# Shaping a nanobody against an Algoriphagus DUF4174 protein

A tryptophan, set in a loop between a leucine and a lysine, is the most distinctive residue of this site. The target is a DUF4174 domain-containing protein from Algoriphagus, possibly just one domain of it. Nothing here is measured: the structures are models, and each effect on binding is a computed judgment of the modelled interface.

Target sequence: MNWLIAFVFMSLFQKDCVPEDLLWKHRILIYTGEGDFSAWLSEDLAKDLTTRKLLYFQFREYKLRNSNFKEPIQSVAFLRKLELDPTVKEKWVLIGLDGGIKNSGIGTPTPAAIFRIIDAMPMRQFEIRPGDK

Starting nanobody: EVQLVESGGGLVQPGGSLRLSCAASGSISSVLSAAWYRQAPGKGRELVAGIQTESYTDYADSVKGRFTISRDNAKNTLYLQMNSLRPEDTAVYYCAFSIRSEGSPEYYPYWGQGTLVTVSS

In silico complex, binder last:
Amino acid sequence: MNWLIAFVFMSLFQKDCVPEDLLWKHRILIYTGEGDFSAWLSEDLAKDLTTRKLLYFQFREYKLRNSNFKEPIQSVAFLRKLELDPTVKEKWVLIGLDGGIKNSGIGTPTPAAIFRIIDAMPMRQFEIRPGDK
Amino acid sequence: EVQLVESGGGLVQPGGSLRLSCAASGSISSVLSAAWYRQAPGKGRELVAGIQTESYTDYADSVKGRFTISRDNAKNTLYLQMNSLRPEDTAVYYCAFSIRSEGSPEYYPYWGQGTLVTVSS
């Protein structure tokens, strides 16, 4: 048995999540910027996020500020998906279940706009069918 | 166009093994990732296992240690080795690929028609 402090410390060194760990489990919204992201933080969205398998990651100044994902992440791996030009200060990307970037934009994304994009995806329609013919 | 064909399903006794295959063919320039889903009678579709081309893999908790996802990049073929099969593994198994077709800038998900696995004594 290792000393108790070392045991607790070692259990805190679990692998931090990268976007690839979420493949086929979640859709991922990554946002960086100073815009008003408060609509995303509403408890009223919890069901809508869950049914769409959607995780959001709000960054500001290269640091994660808000997310509905509860485990540690490798922030640099998520930020890399934004493919930021040095002149771009505000951007979002939406990554589908398959790991492909499905949409991106400048400005602050709204939940309603992102949900509409997701609801048009082929994999979203595959998910919600009760079964194949 | 792109087509996916699953094979390898069938009837097997509990504790047995099956190997599922899914071949992707057509105008394919690259594959980003692939997955196996299953749907048991009267249930929704659930993710079984996923793989990216670079060796990231993940599994549903119910199959960890029993199932192994793998891929032959040269053949655009996805495999699922299923060991220690249980009656609750009975389902139609579907493969899905994220594929960029020749001439397309984007990856698009495709899935097959499914292959039935029945685990029964």

Numbering runs sequentially along each chain, not by an antibody scheme. Every round mutates the incumbent, the best nanobody so far. Residues belong to the nanobody unless marked as the target's.

## 1. What do Tyr56 to Asn and Tyr108 to Gly do?

Tyr56 in CDR2 rests against target Glu20, and Tyr108 in CDR3 against target Pro122. Predicted affinity falls sharply, and the starting design stays. The variant cannot be placed reliably. Losing two aromatic surfaces may explain this, though their shares are unknown.

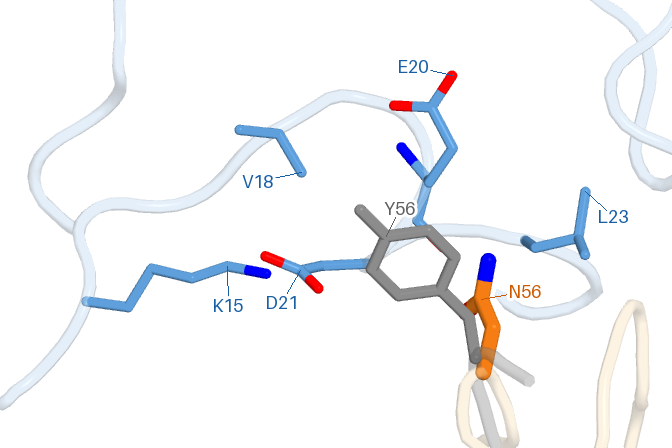
Tyr56 to Asn near target Val18, Glu20 and Asp21, with the old side chain gray, the new orange and target residues blue. Dashes in these pictures mark polar contacts in a single prediction; the text follows the consensus of the predictions, so the two can differ.

## 2. How does Ala96 to Val fare?

Ala96 in CDR3 lies against target Trp24. With valine, predicted affinity rises sharply, making this the incumbent.

Val96 touches the same ring, and its extra methyl groups probably fill the space better. Leu32 gains contact with target Asp98, and Pro109 with target Pro122. Ser33 stops packing against target Trp24, and Tyr37 leaves target Met123 and Phe126.

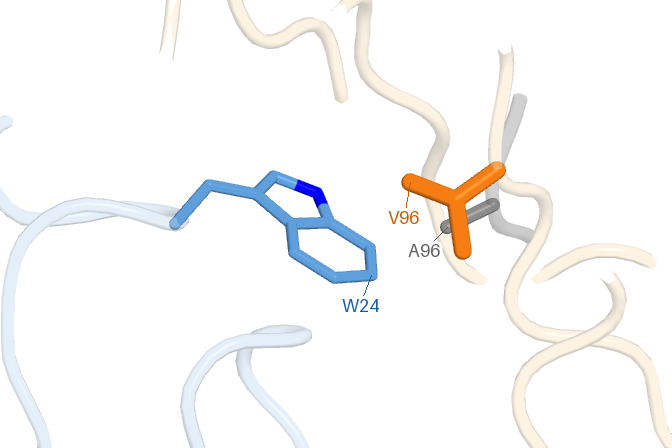
Ala96 to Val beside target Trp24.

## 3. What follows from Leu32 to Tyr and Ala34 to Phe?

In CDR1, Leu32 touches target Asp98, while the backbone of Ala34 hydrogen-bonds to target Trp24. The pair brings a steep fall in predicted affinity and is dropped. No dependable binding position emerges. Two new rings may crowd the loop, but neither is tested alone.

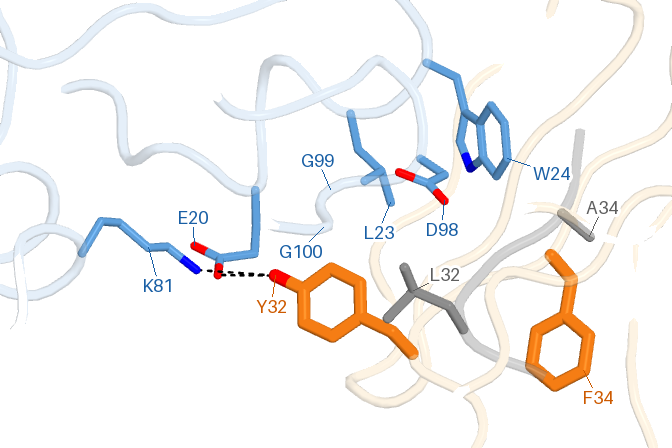
Leu32 to Tyr and Ala34 to Phe near target Leu23, Trp24 and Asp98.

## 4. How about Gln52 to Trp and Pro109 to Tyr?

Gln52 in CDR2 grazes target Glu20 and Leu23; Pro109 in CDR3 sits against target Pro122 and Met123. Predicted affinity falls a long way, so the incumbent holds. The modelled arrangement is uncertain. Added bulk or the loss of proline's rigidity could be responsible.

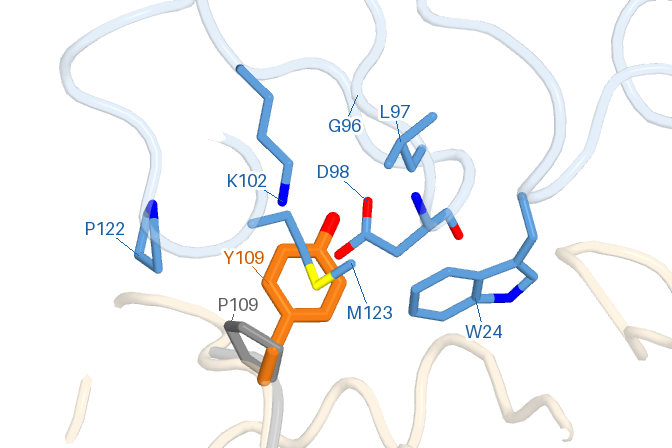
Pro109 to Tyr, laid onto the earlier design's pose, near target Trp24, Pro122 and Met123.

## 5. What comes of Leu32 to Ser and Ala34 to Val?

Again, the old residues contact target Asp98 and Trp24, respectively. This variant is set aside after a large fall in predicted affinity. It has no trustworthy placement. Serine offers less packing surface and branched valine might strain the backbone, but these effects cannot be separated.

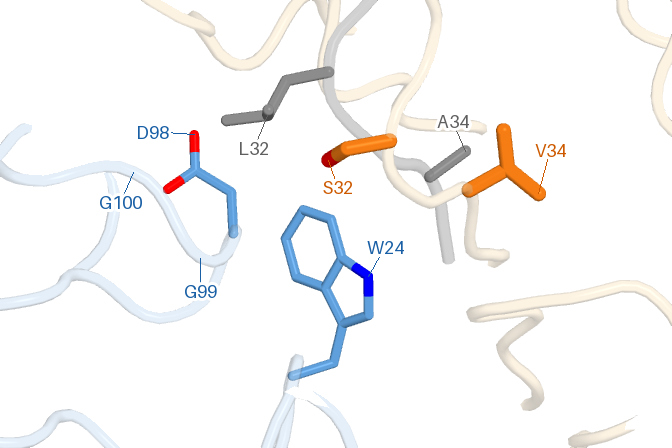
Leu32 to Ser and Ala34 to Val near target Trp24, Asp98 and Gly99.

## 6. Where do Ala34 to Tyr and Tyr56 to Lys lead?

Ala34 supplies its backbone bond to target Trp24, and Tyr56 now covers target Val18 and Glu20. Predicted affinity falls, and the incumbent remains.

Tyr34 keeps the backbone bond, so a ring here need not prevent docking. Lys56 forms a salt bridge with target Asp21, and Ser33 packs against target Trp24 but loses its hydrogen bond to it. Contacts with target Asp98 and Pro122 also go, from Leu32 and Tyr108. The bridge apparently cannot repay these losses.

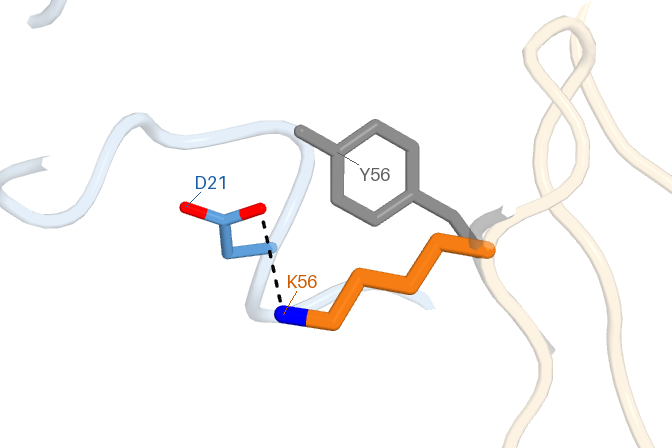
Tyr56 to Lys beside target Asp21, with the old binder laid onto the new pose.

## 7. What happens with Leu32 to Arg and Asp58 to Asn?

Leu32 touches target Asp98, and Asp58 in CDR2 makes a salt bridge with target Lys25. Predicted affinity rises, and both mutations carry forward.

Arg32 forms a salt bridge with target Asp98 and reaches target Gly100, although it nears the like charge of target Lys102. Asn58 gives up the old bridge but still touches target Lys25, and hydrogen-bonds to the target backbone at Asp21 and Leu23. Its amide can donate hydrogen bonds, unlike a carboxylate. Either mutation, or both, could account for the gain.

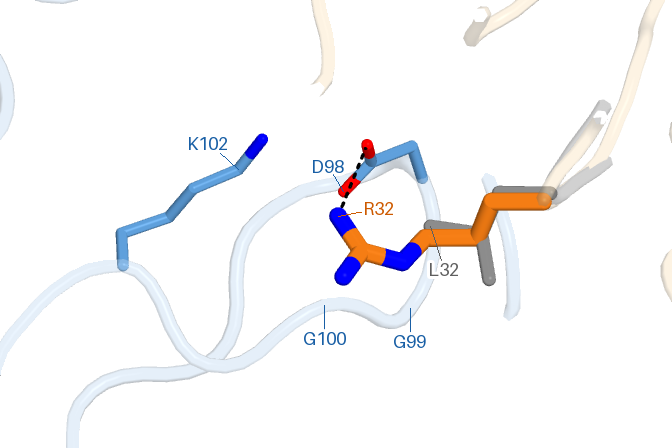
Leu32 to Arg near target Asp98, Gly100 and Lys102.

## 8. What is the effect of Ser33 to Asp and Tyr56 to Arg?

Ser33 in CDR1 touches target Leu23 and hydrogen-bonds to target Trp24 and the backbone of target Asp98. Tyr56 meets target Glu20. The incumbent stays, as predicted affinity falls heavily. The variant finds no convincing position. Aspartate may suit the vicinity of target Asp98 poorly, though the lost tyrosine could matter too.

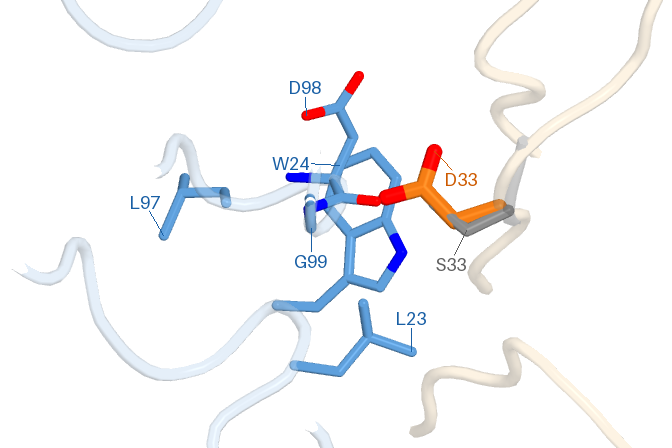
Ser33 to Asp, laid onto the earlier design's pose, near target Leu23, Trp24 and Asp98.

## 9. What does Gly50 to Gln change?

Gly50 in CDR2 only brushes target Leu23 and Trp24. This single mutation makes predicted affinity fall sharply and is discarded. Docking becomes uncertain, plausibly because glutamine needs room that glycine leaves open beside the tryptophan.

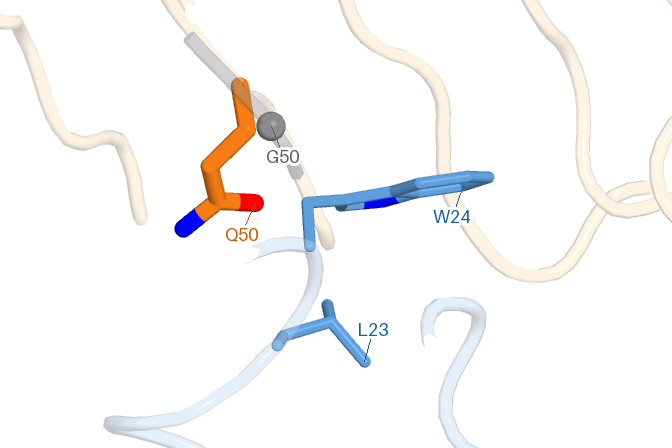
Gly50 to Gln beside target Leu23 and Trp24.

## 10. How does Asn58 to Arg compare?

Asn58 bonds to the target backbone at Asp21 and Leu23 and touches target Lys25. Predicted affinity falls far below the incumbent's, so asparagine stays.

Arg58 keeps only the first of those bonds and puts a positive charge beside target Lys25. Tyr59 also loses its backbone hydrogen bond to that lysine. Repulsion and extra length are likely causes.

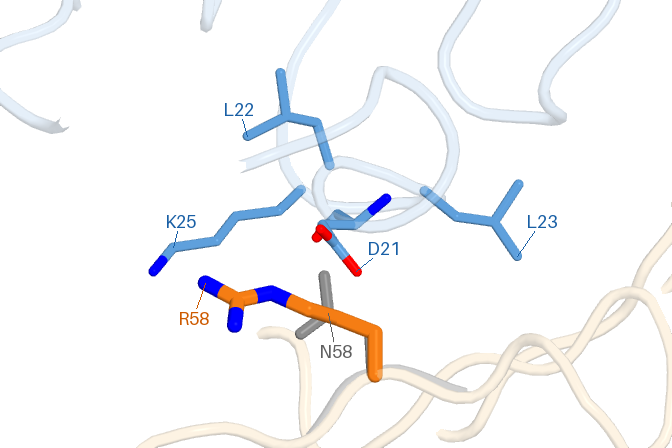
Asn58 to Arg near target Asp21, Leu23 and Lys25.

## 11. What about Tyr56 to Arg and Tyr107 to Trp?

Tyr56 lies against target Glu20, while Tyr107 in CDR3 skims target Asp98 and Lys102. A fall in predicted affinity leaves the incumbent in place.

Arg56 touches target Glu20 without a salt bridge, and Trp107 only grazes target Asp98. Tyr37 and Ser98 gain contacts with target Trp24, but Asn58 and Tyr59 lose theirs with target Lys25, which may be the greater cost. Since Arg56 permits docking here, Asp33 becomes the stronger suspect in round 8.

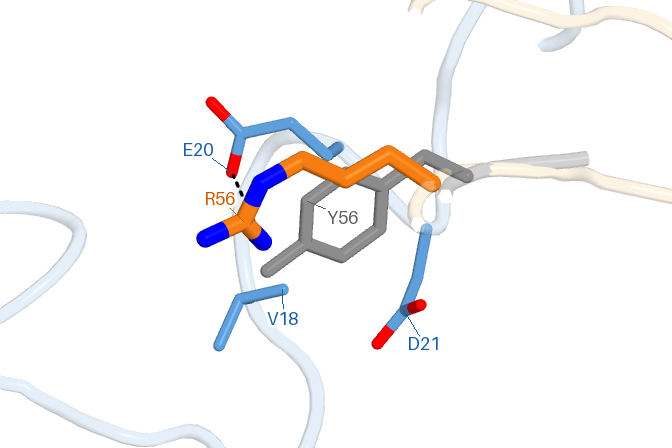
Tyr56 to Arg near target Val18, Glu20 and Asp21.

## 12. What results from Asn58 to Asp and Pro109 to Tyr?

Asn58 bonds to the target backbone beside Lys25, and Pro109 meets target Pro122 and Met123. Predicted affinity falls steeply; neither mutation is kept.

Asp58 touches target Lys25 without the backbone bonds or its former salt bridge. Tyr109 contacts target Trp24, Asp98 and Met123, but both it and Tyr108 miss target Pro122. Losses at either site could explain the result.

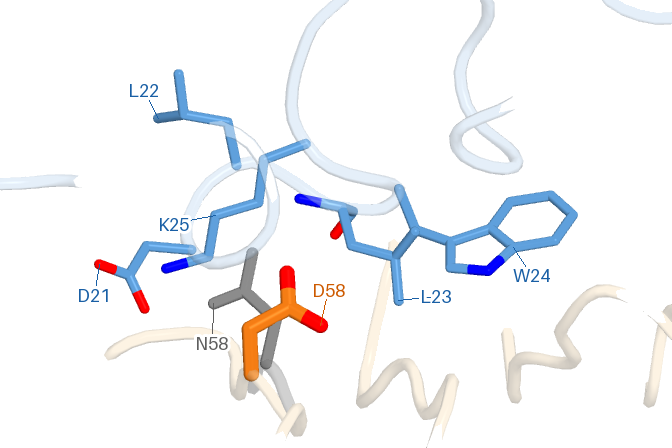
Asn58 to Asp near target Asp21, Leu23 and Lys25.

## 13. How do Gln52 to Gly and Ser55 to Arg play out?

In CDR2, Gln52 grazes target Glu20 and Leu23, and Ser55 has no consistent partner. Together they produce a rise in predicted affinity and a new incumbent.

Gly52 just brushes target Leu23, Arg55 approaches the like-charged target Lys15, and Tyr56 regains target Val18. These contacts explain little, though removing glutamine may let the loop settle.

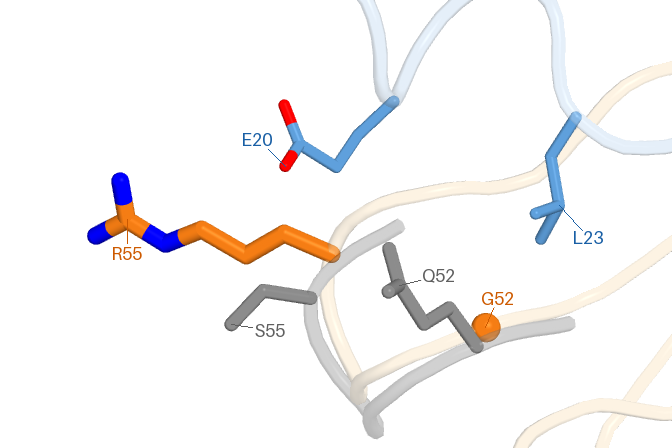
Gln52 to Gly and Ser55 to Arg, with target Glu20 and Leu23.

## 14. What do Tyr56 to Val and Pro109 to Arg bring?

Tyr56 covers target Val18 and Glu20; Pro109 covers target Pro122 and Met123. The fall in predicted affinity is large, and the incumbent stands.

Val56 hardly reaches target Glu20. Arg109 keeps target Met123 but sits near the positive target Lys102. Arg32 loses its salt bridge and Tyr108 leaves target Pro122, despite new framework contacts with target Met123 and Phe126. Lost packing and repulsion may both contribute.

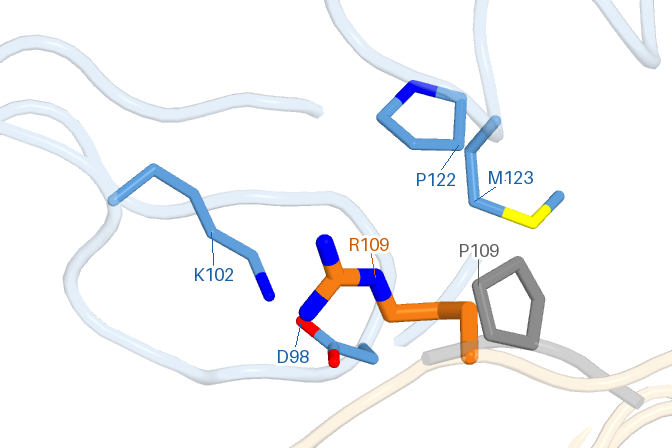
Pro109 to Arg near target Lys102, Pro122 and Met123.

## 15. What becomes of Arg32 to Lys and Gly50 to Gln?

Arg32 forms a salt bridge with target Asp98 and touches target Gly100, while Gly50 skims target Trp24. Predicted affinity falls sharply, and the pair is rejected. No reliable complex emerges. Gln50 did the same alone in round 9, so this says little about lysine.

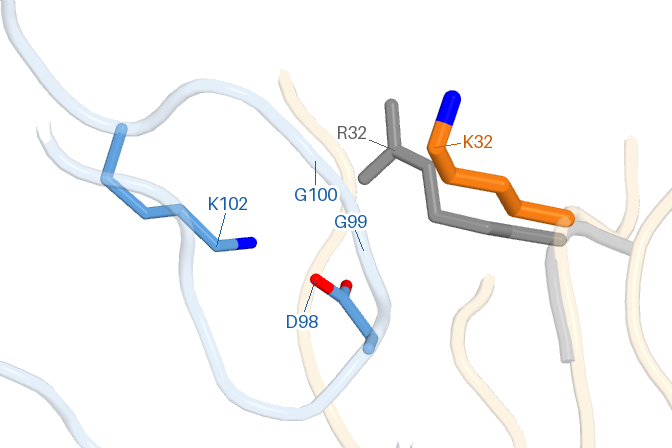
Arg32 to Lys near target Asp98, Gly100 and Lys102.

## What this target wants

The best design comes from round 13 and carries Leu32 to Arg, Gln52 to Gly, Ser55 to Arg, Asp58 to Asn and Ala96 to Val. Its interface is modelled confidently, with predicted affinity far above the start's.

Final nanobody: EVQLVESGGGLVQPGGSLRLSCAASGSISSVRSAAWYRQAPGKGRELVAGIGTERYTNYADSVKGRFTISRDNAKNTLYLQMNSLRPEDTAVYYCVFSIRSEGSPEYYPYWGQGTLVTVSS

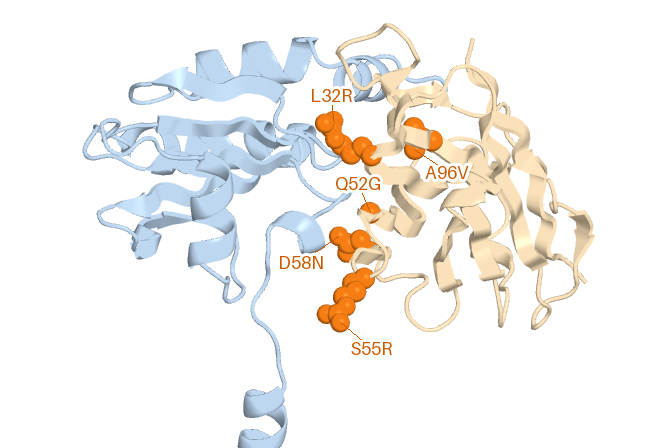
The final complex, with target pale blue, binder pale orange and side chains that differ from the start as orange spheres.

The predictions favor a close fit around target Trp24: compact, hydrophobic Val96, room left by Gly50, and hydrogen bonds from Ser33 and the backbone at 34. Ala35, Tyr37 and Leu47 complete the enclosure.

Nearby, they favor positive Arg32 facing target Asp98 and neutral, hydrogen-bonding Asn58 along the target backbone, although these two gain only as a pair, as do Gly52 and Arg55. Aromatic Tyr56 covers target Val18 and Glu20, while Tyr108, Pro109 and Trp111 cover the target's hydrophobic Pro122, Met123 and Phe126.

The clearest things to avoid are glutamine at 50 and arginine at 58, beside target Lys25. On weaker evidence from paired mutations, the predictions also discourage an acid at 33 and replacing Ala34, Tyr56 or Pro109.